# Reading a nanobody's interface with a CopC protein, substitution by substitution

The starting design is a nanobody of 124 residues, modelled against a CopC domain-containing protein from Brevundimonas. Every structure and every change in binding described here comes from computation, not from experiment.

The target sequence: MSAQEHAAMPAAPASGIVTVPADNAMLSAAPQTFSATFPHAMTLKSLTVTGPATDTVNVEIAASTAPQMTVTTPLPTLAPGSYSAAWTATGSDGHEMNGTVRFMVH

The starting nanobody: EVQLVESGGGLVRAGGSLRLSCAASLRTPSLIITFMGWFRQDPGKEREFVAAINWSDGQTSYPDSVKGRFTISKDNARNAVYLQMNNLKPEDTAVYYCAVLAGYKDVGNNANYWGQGTQVTVSS

Numbering runs sequentially along each chain and follows no antibody scheme.

The nanobody sits across several of the target's strands and their neighbouring loops. From CDR1, Thr34 touches the target's Arg102, and Phe35 lies on a patch that includes Met26 and Met104. From CDR2, Asn54 and Ser61 hydrogen-bond to the target's Asn24 backbone and His106, respectively. CDR3 brings Leu101 and Asn110 up to the target's Arg102, and Asn112 alongside its Pro52. The framework joins in through Phe39, Phe49 and Trp114.

Each step alters the nanobody and is compared with the running best, which begins as this design.

## Step 1: phenylalanine 35 to leucine

The binder's Phe35, in CDR1, rests against the target's Asn24, Met26, Arg102, Phe103 and Met104. What happens to predicted binding with leucine here is that it goes down.

The variant cannot be placed on the target with confidence, so its contacts are unknown. Leucine is still hydrophobic, but it probably covers this wide patch less fully than a flat ring does.

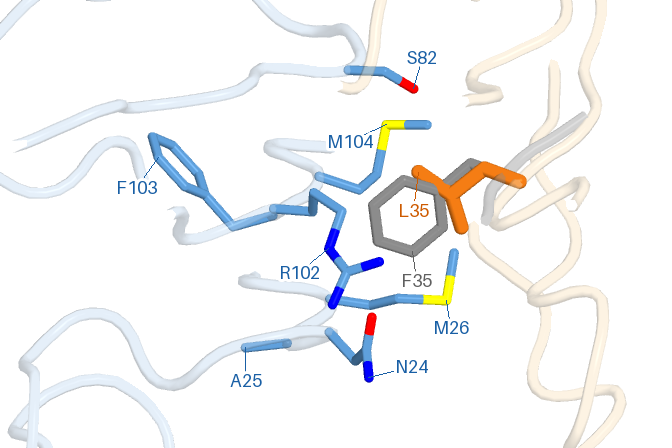
Phenylalanine 35 to leucine, laid onto the earlier design's pose, with the old side chain in gray, the new one in orange and target residues including Met26, Arg102 and Met104 in blue. Here and below, any dashes link polar atoms that lie close in one sampled model; the discussion ignores those that don't recur across predictions.

## Step 2: glutamine 59 to histidine and serine 61 to leucine

In CDR2, Gln59 touches the target's Met26, while Ser61 lies against its His106 and hydrogen-bonds to it. For this binder, the pair of substitutions is predicted to hinder binding severely.

No reliable pose emerges. Leucine cannot make serine's hydrogen bond, and histidine puts a rigid ring where a flexible amide was, but either change could be responsible.

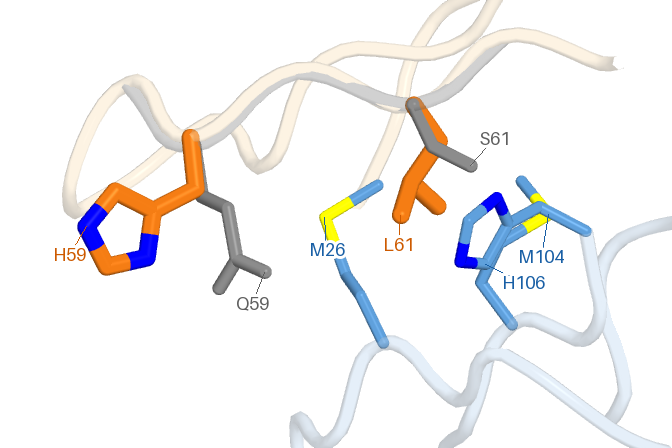
Glutamine 59 to histidine and serine 61 to leucine, overlaid on the earlier pose near the target's Met26, Met104 and His106.

## Step 3: asparagine 112 to proline

Asn112, in CDR3, hydrogen-bonds to the backbone of the target's Gly51 and Ser82 and leans on Pro52. The computed verdict on binding with proline in its place: greatly worsened.

The model finds no convincing arrangement for the complex. Proline has no hydrogen bond donor to offer the target's backbone, and its ring may also distort CDR3.

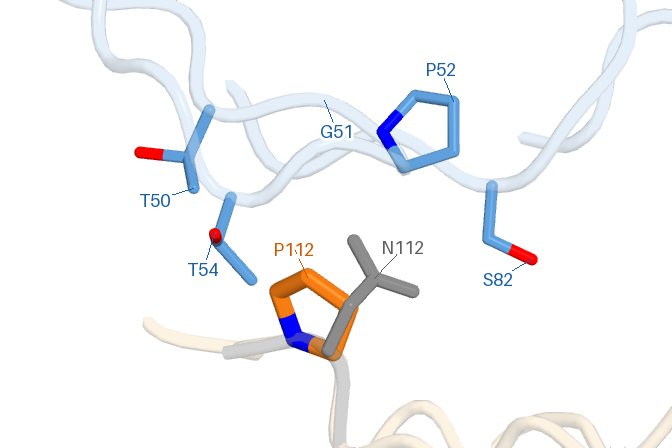
Asparagine 112 to proline, set on the earlier pose beside the target's Gly51, Pro52 and Ser82.

## Step 4: asparagine 112 to alanine

Here alanine replaces the same asparagine, the one bonded to the target's Gly51 and Ser82 backbone. The predicted affinity of this variant, set against the running best, comes out far behind.

Again the pose is uncertain. Alanine removes the amide without proline's backbone constraints, which suggests that the polar side chain itself matters.

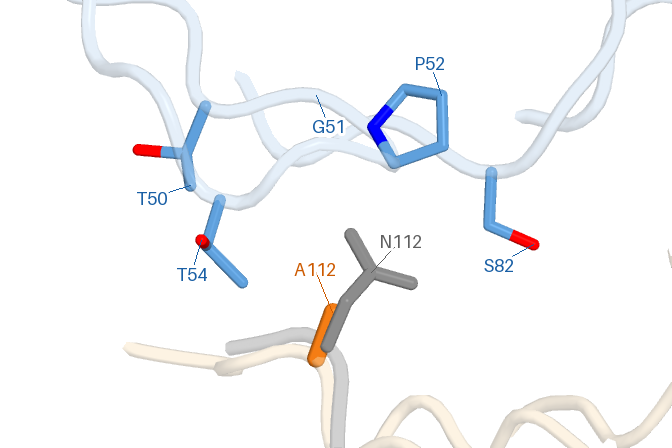
Asparagine 112 to alanine, superimposed on the earlier pose with the target's Gly51, Pro52 and Ser82.

## Step 5: phenylalanine 35 to valine

Valine takes the place of the ring that spans the target's Met26, Arg102 and Met104. The variant's modelled binding is much weaker than that of the running best.

There is no dependable pose to inspect. Valine is smaller than leucine and fares worse, which fits the idea that this position has a broad surface to cover.

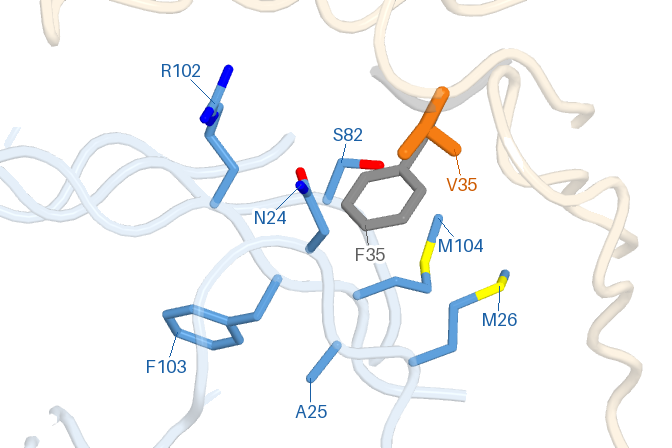
Phenylalanine 35 to valine, laid onto the earlier pose by the target's Met26, Arg102 and Met104.

## Step 6: phenylalanine 35 to aspartate

This substitution puts a negative charge where Phe35 meets the target's Arg102 and the methionines nearby. If it is applied to the binder, binding is expected to drop sharply.

The complex is not confidently resolved. Aspartate could in principle pair with arginine, but that apparently cannot make up for losing the ring and placing a charge against nonpolar side chains.

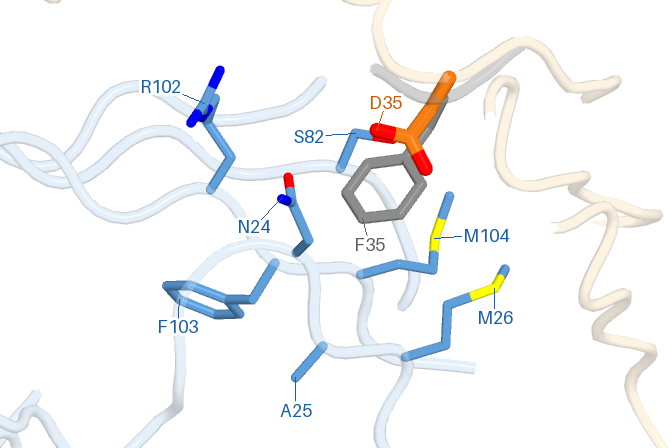
Phenylalanine 35 to aspartate, overlaid on the earlier pose among the target's Met26, Arg102 and Met104.

## Step 7: threonine 34 to phenylalanine

Thr34, in CDR1, touches only the target's Arg102. With phenylalanine here, predicted binding goes up, and the variant becomes the running best.

Phe34 has the same partner, so any gain probably lies in the quality of that contact. An aromatic ring offers arginine's long chain and flat, charged tip more surface than threonine can.

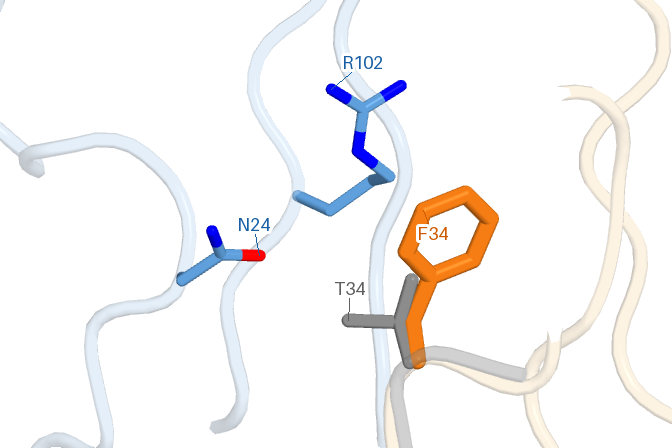
Threonine 34 to phenylalanine, with the target's Asn24 and Arg102.

## Step 8: asparagine 110 to aspartate

In the running best, Asn110 of CDR3 sits against the target's Ser84 and Arg102. For this binder, aspartate is predicted to help binding, and it is carried forward with Phe34.

Asp110 stays against Ser84, now hydrogen-bonds to it, and forms a salt bridge with Arg102. The likely advantage is that a side chain of nearly identical shape gains a charge complementary to its neighbour's.

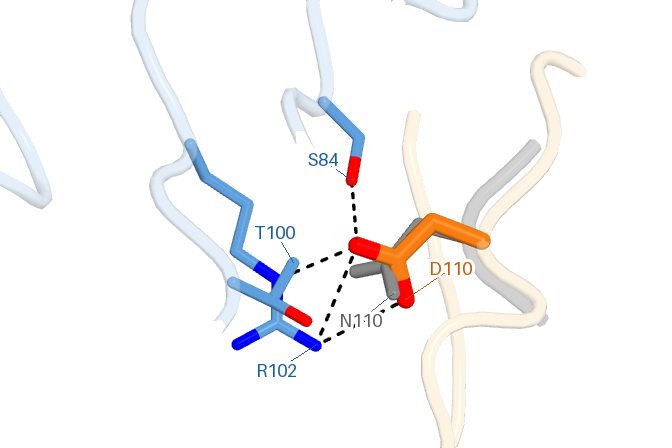
Asparagine 110 to aspartate, beside the target's Ser84, Thr100 and Arg102.

## Step 9: serine 61 to arginine and tyrosine 104 to alanine

Ser61 touches and hydrogen-bonds to the target's His106, while the binder's Tyr104, in CDR3, makes a backbone hydrogen bond to the target's Arg102. The computed verdict on binding for the pair: improved. Both substitutions join the running best.

Arg61 gives up the hydrogen bond but stays against His106 and reaches Met26. Ala104 only grazes Arg102, and the binder's Phe49 loses a contact with the target's Pro80. These contacts do not clearly explain the gain, and neither substitution can be credited alone.

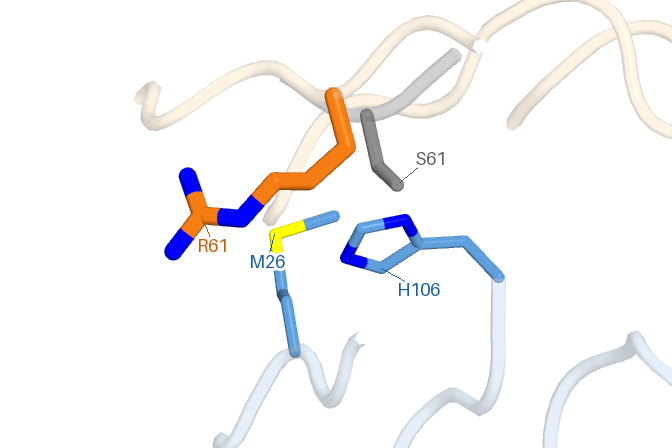
Serine 61 to arginine, with the target's Met26 and His106.

## Step 10: phenylalanine 35 to alanine and asparagine 112 to lysine

By now Phe35 touches the target's Ser82 as well as its original patch. Asn112 lies along Gly51 and Pro52, bonded to the backbone of Gly51 and Ser82. The predicted affinity of the double variant comes out far behind the running best.

No trustworthy pose is found. Both positions have already proved sensitive, and losing the ring might be enough by itself, so this says little about lysine.

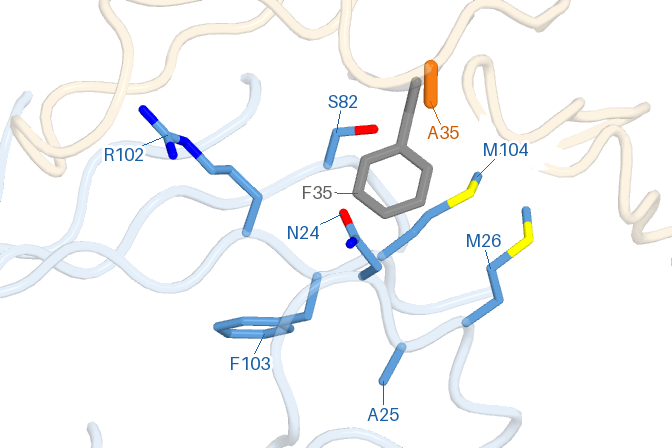
Phenylalanine 35 to alanine, set on the earlier pose near the target's Met26, Arg102 and Met104.

## Step 11: aspartate 110 to phenylalanine

Asp110 holds a hydrogen bond to the target's Ser84 and a salt bridge to its Arg102. With phenylalanine instead, modelled binding is much weaker than that of the running best.

Phe110 still touches Arg102, but both polar links are gone. Elsewhere, Phe34 picks up the target's Asn24 and Phe35 loses Ser82. A ring suits Arg102 from position 34, yet from this position the arginine seems better served by a small, polar partner.

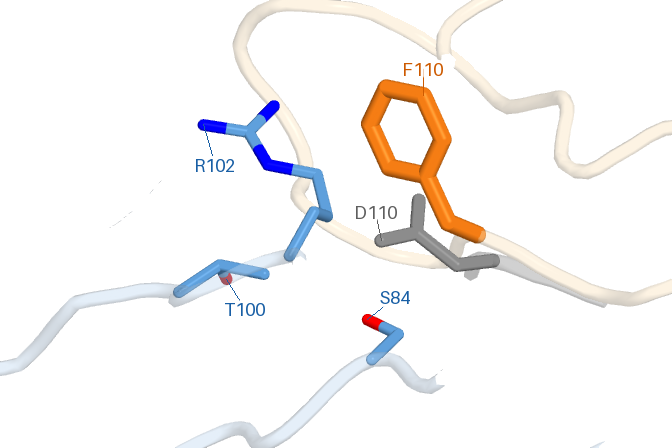
Aspartate 110 to phenylalanine, next to the target's Ser84, Thr100 and Arg102.

## Step 12: asparagine 54 to serine and asparagine 112 to histidine

Asn54, in CDR2, hydrogen-bonds to the target's Asn24 backbone and touches Met26, while Asn112 bonds to the backbone of Gly51 and Ser82. If both substitutions are applied, binding is expected to go down.

Ser54 hydrogen-bonds to Asn24 but no longer reaches Met26. His112 preserves asparagine's contacts and adds another hydrogen bond to Ser82, which may be why this variant retains a defined pose.

The surroundings shift too. The binder's Phe49, Asp57 and Leu101 gain contacts with the target's Pro80, Asn24 and Ser84, respectively, while Phe39 leaves Gly81 and Trp114 loses its bond to the Pro52 backbone. The losses may outweigh the gains, though the cost cannot be pinned on either substitution.

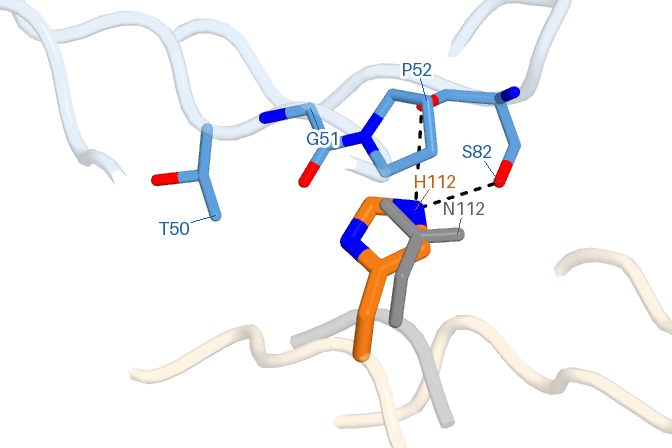
Asparagine 112 to histidine, with the target's Gly51, Pro52 and Ser82.

## Step 13: leucine 101 to isoleucine

Leu101, in CDR3, nestles against the target's Ser82 and Arg102. With isoleucine here, predicted binding falls steeply.

The model cannot settle on a pose. The two residues are isomers, so shape is the likely issue: isoleucine branches right next to the backbone, which may spoil the fit or disturb the loop.

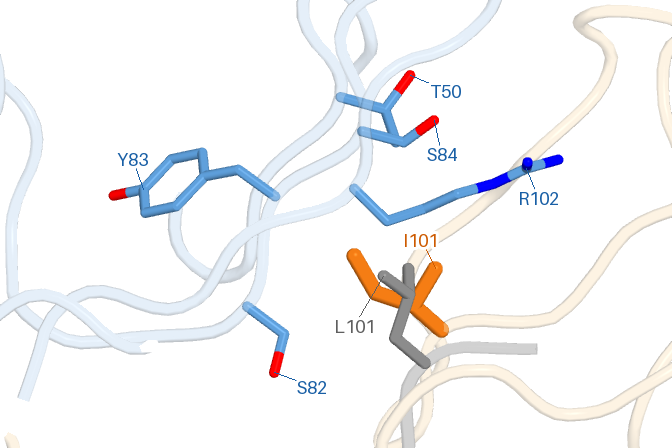
Leucine 101 to isoleucine, near the target's Ser82, Ser84 and Arg102.

## Step 14: leucine 101 to valine

Valine now replaces the leucine that lies on the target's Ser82 and Arg102. For this binder, the substitution is predicted to hinder binding heavily.

This pose is also unreliable. Valine shares isoleucine's early branch and is shorter, so both results suggest that hydrophobicity alone is not enough here.

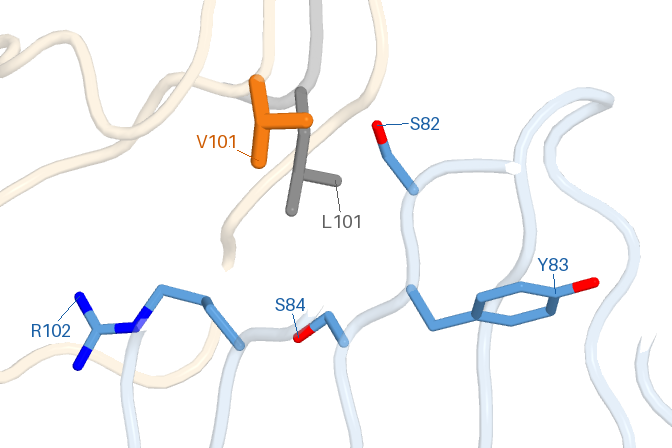
Leucine 101 to valine, alongside the target's Ser82, Ser84 and Arg102.

## Step 15: phenylalanine 35 to lysine

Lysine brings a long, flexible chain to the spot where Phe35 covers the target's Met26, Arg102, Met104 and their neighbours. The computed verdict on binding: greatly worsened.

The variant has no well-defined placement. Like the other replacements at this position, lysine lacks the ring's broad face, and its positive charge may also be repelled by Arg102.

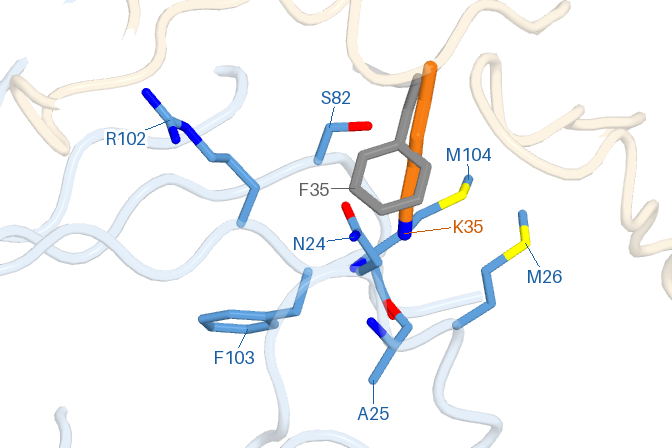
Phenylalanine 35 to lysine, superimposed on the earlier pose with the target's Met26, Arg102 and Met104.

## Step 16: arginine 61 to proline

Arg61 rests on the target's Met26 and His106. The predicted affinity of the proline variant, set against the running best, comes out about even, and arginine stays.

Pro61 touches the same residues. Meanwhile, Phe39 gains the target's Met104 and Phe35 loses Ser82. Neither arginine's charge nor its length appears essential here.

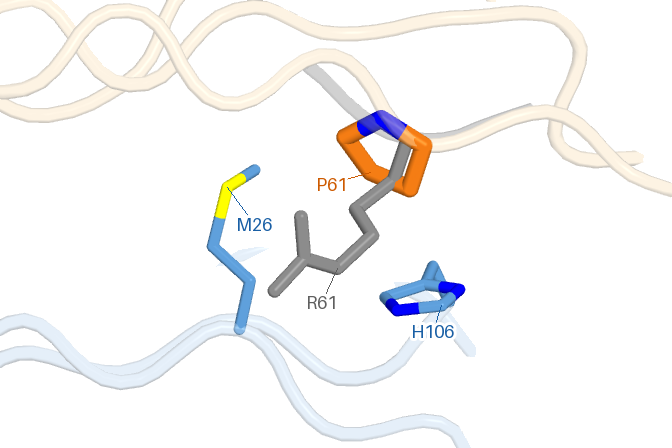
Arginine 61 to proline, beside the target's Met26 and His106.

## Step 17: arginine 61 to glutamine and aspartate 110 to tyrosine

Arg61 contacts the target's Met26 and His106, and Asp110 links to its Ser84 and Arg102. With both replaced, modelled binding is far weaker than that of the running best.

No credible pose is available. Losing the salt bridge is a plausible cause, given how phenylalanine fares at position 110, but glutamine's share is unknown.

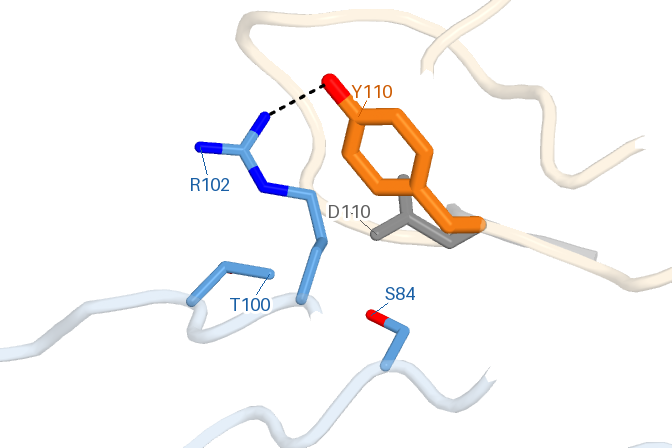
Aspartate 110 to tyrosine, with the target's Ser84, Thr100 and Arg102.

## Step 18: arginine 61 to isoleucine

Isoleucine replaces the arginine lying against the target's Met26 and His106. If this substitution is applied, binding is expected to go down.

Ile61 keeps both partners and adds the target's Met104. The binder's Gln59 also gains a contact with Met26, and its Ala104 a backbone hydrogen bond to Arg102. The contacts do not explain the decline, a reminder that touching more of the target need not improve a design.

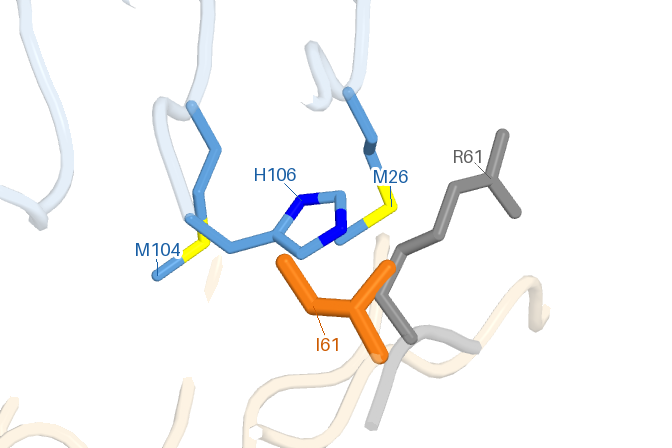
Arginine 61 to isoleucine, among the target's Met26, Met104 and His106.

## The resulting design

The best design overall is the one from step 9. It carries threonine 34 to phenylalanine, serine 61 to arginine, tyrosine 104 to alanine and asparagine 110 to aspartate. Its predicted binding is far better than that of the start, and its interface is modelled with confidence.

Its sequence: EVQLVESGGGLVRAGGSLRLSCAASLRTPSLIIFFMGWFRQDPGKEREFVAAINWSDGQTRYPDSVKGRFTISKDNARNAVYLQMNNLKPEDTAVYYCAVLAGAKDVGNDANYWGQGTQVTVSS

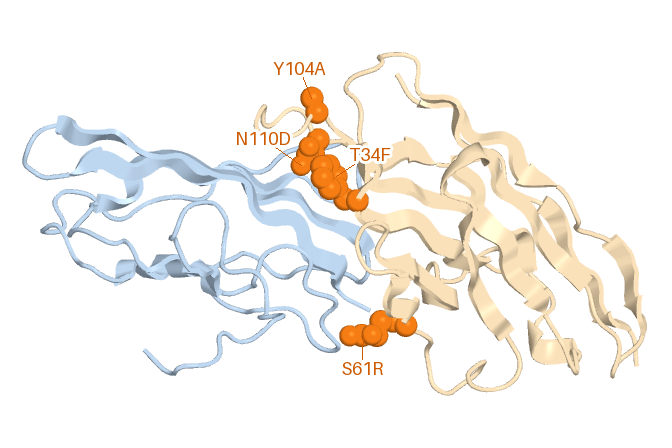
The whole final complex, with the target in pale blue, the binder in pale orange and the side chains that differ from the start as orange spheres.

## What this target wants from a binder

The predictions favor surrounding the target's Arg102 with a different kind of partner at each position. Phenylalanine at binder position 34 supplies an aromatic face. Aspartate at 110 supplies a salt bridge and also bonds to the target's Ser84. Leucine at 101 supplies a shape that isoleucine and valine apparently cannot match.

They also favor keeping Phe35 over the target's Met26 and Met104, and Asn112 against the backbone of its Gly51 and Ser82. Histidine can make those backbone bonds, but it appears only in a double variant predicted to bind more weakly.

Position 61 has some latitude, with arginine and proline about level and isoleucine behind. Arginine's modelled gain comes only together with alanine at binder position 104. The binder's Phe39, Phe49, Ala52, Asn54 and Trp114 complete the interface, though none is tested alone.

The predictions argue against smaller or charged side chains at 35, branching next to the backbone at 101, bulky aromatics at 110, and side chains at 112 that cannot hydrogen-bond.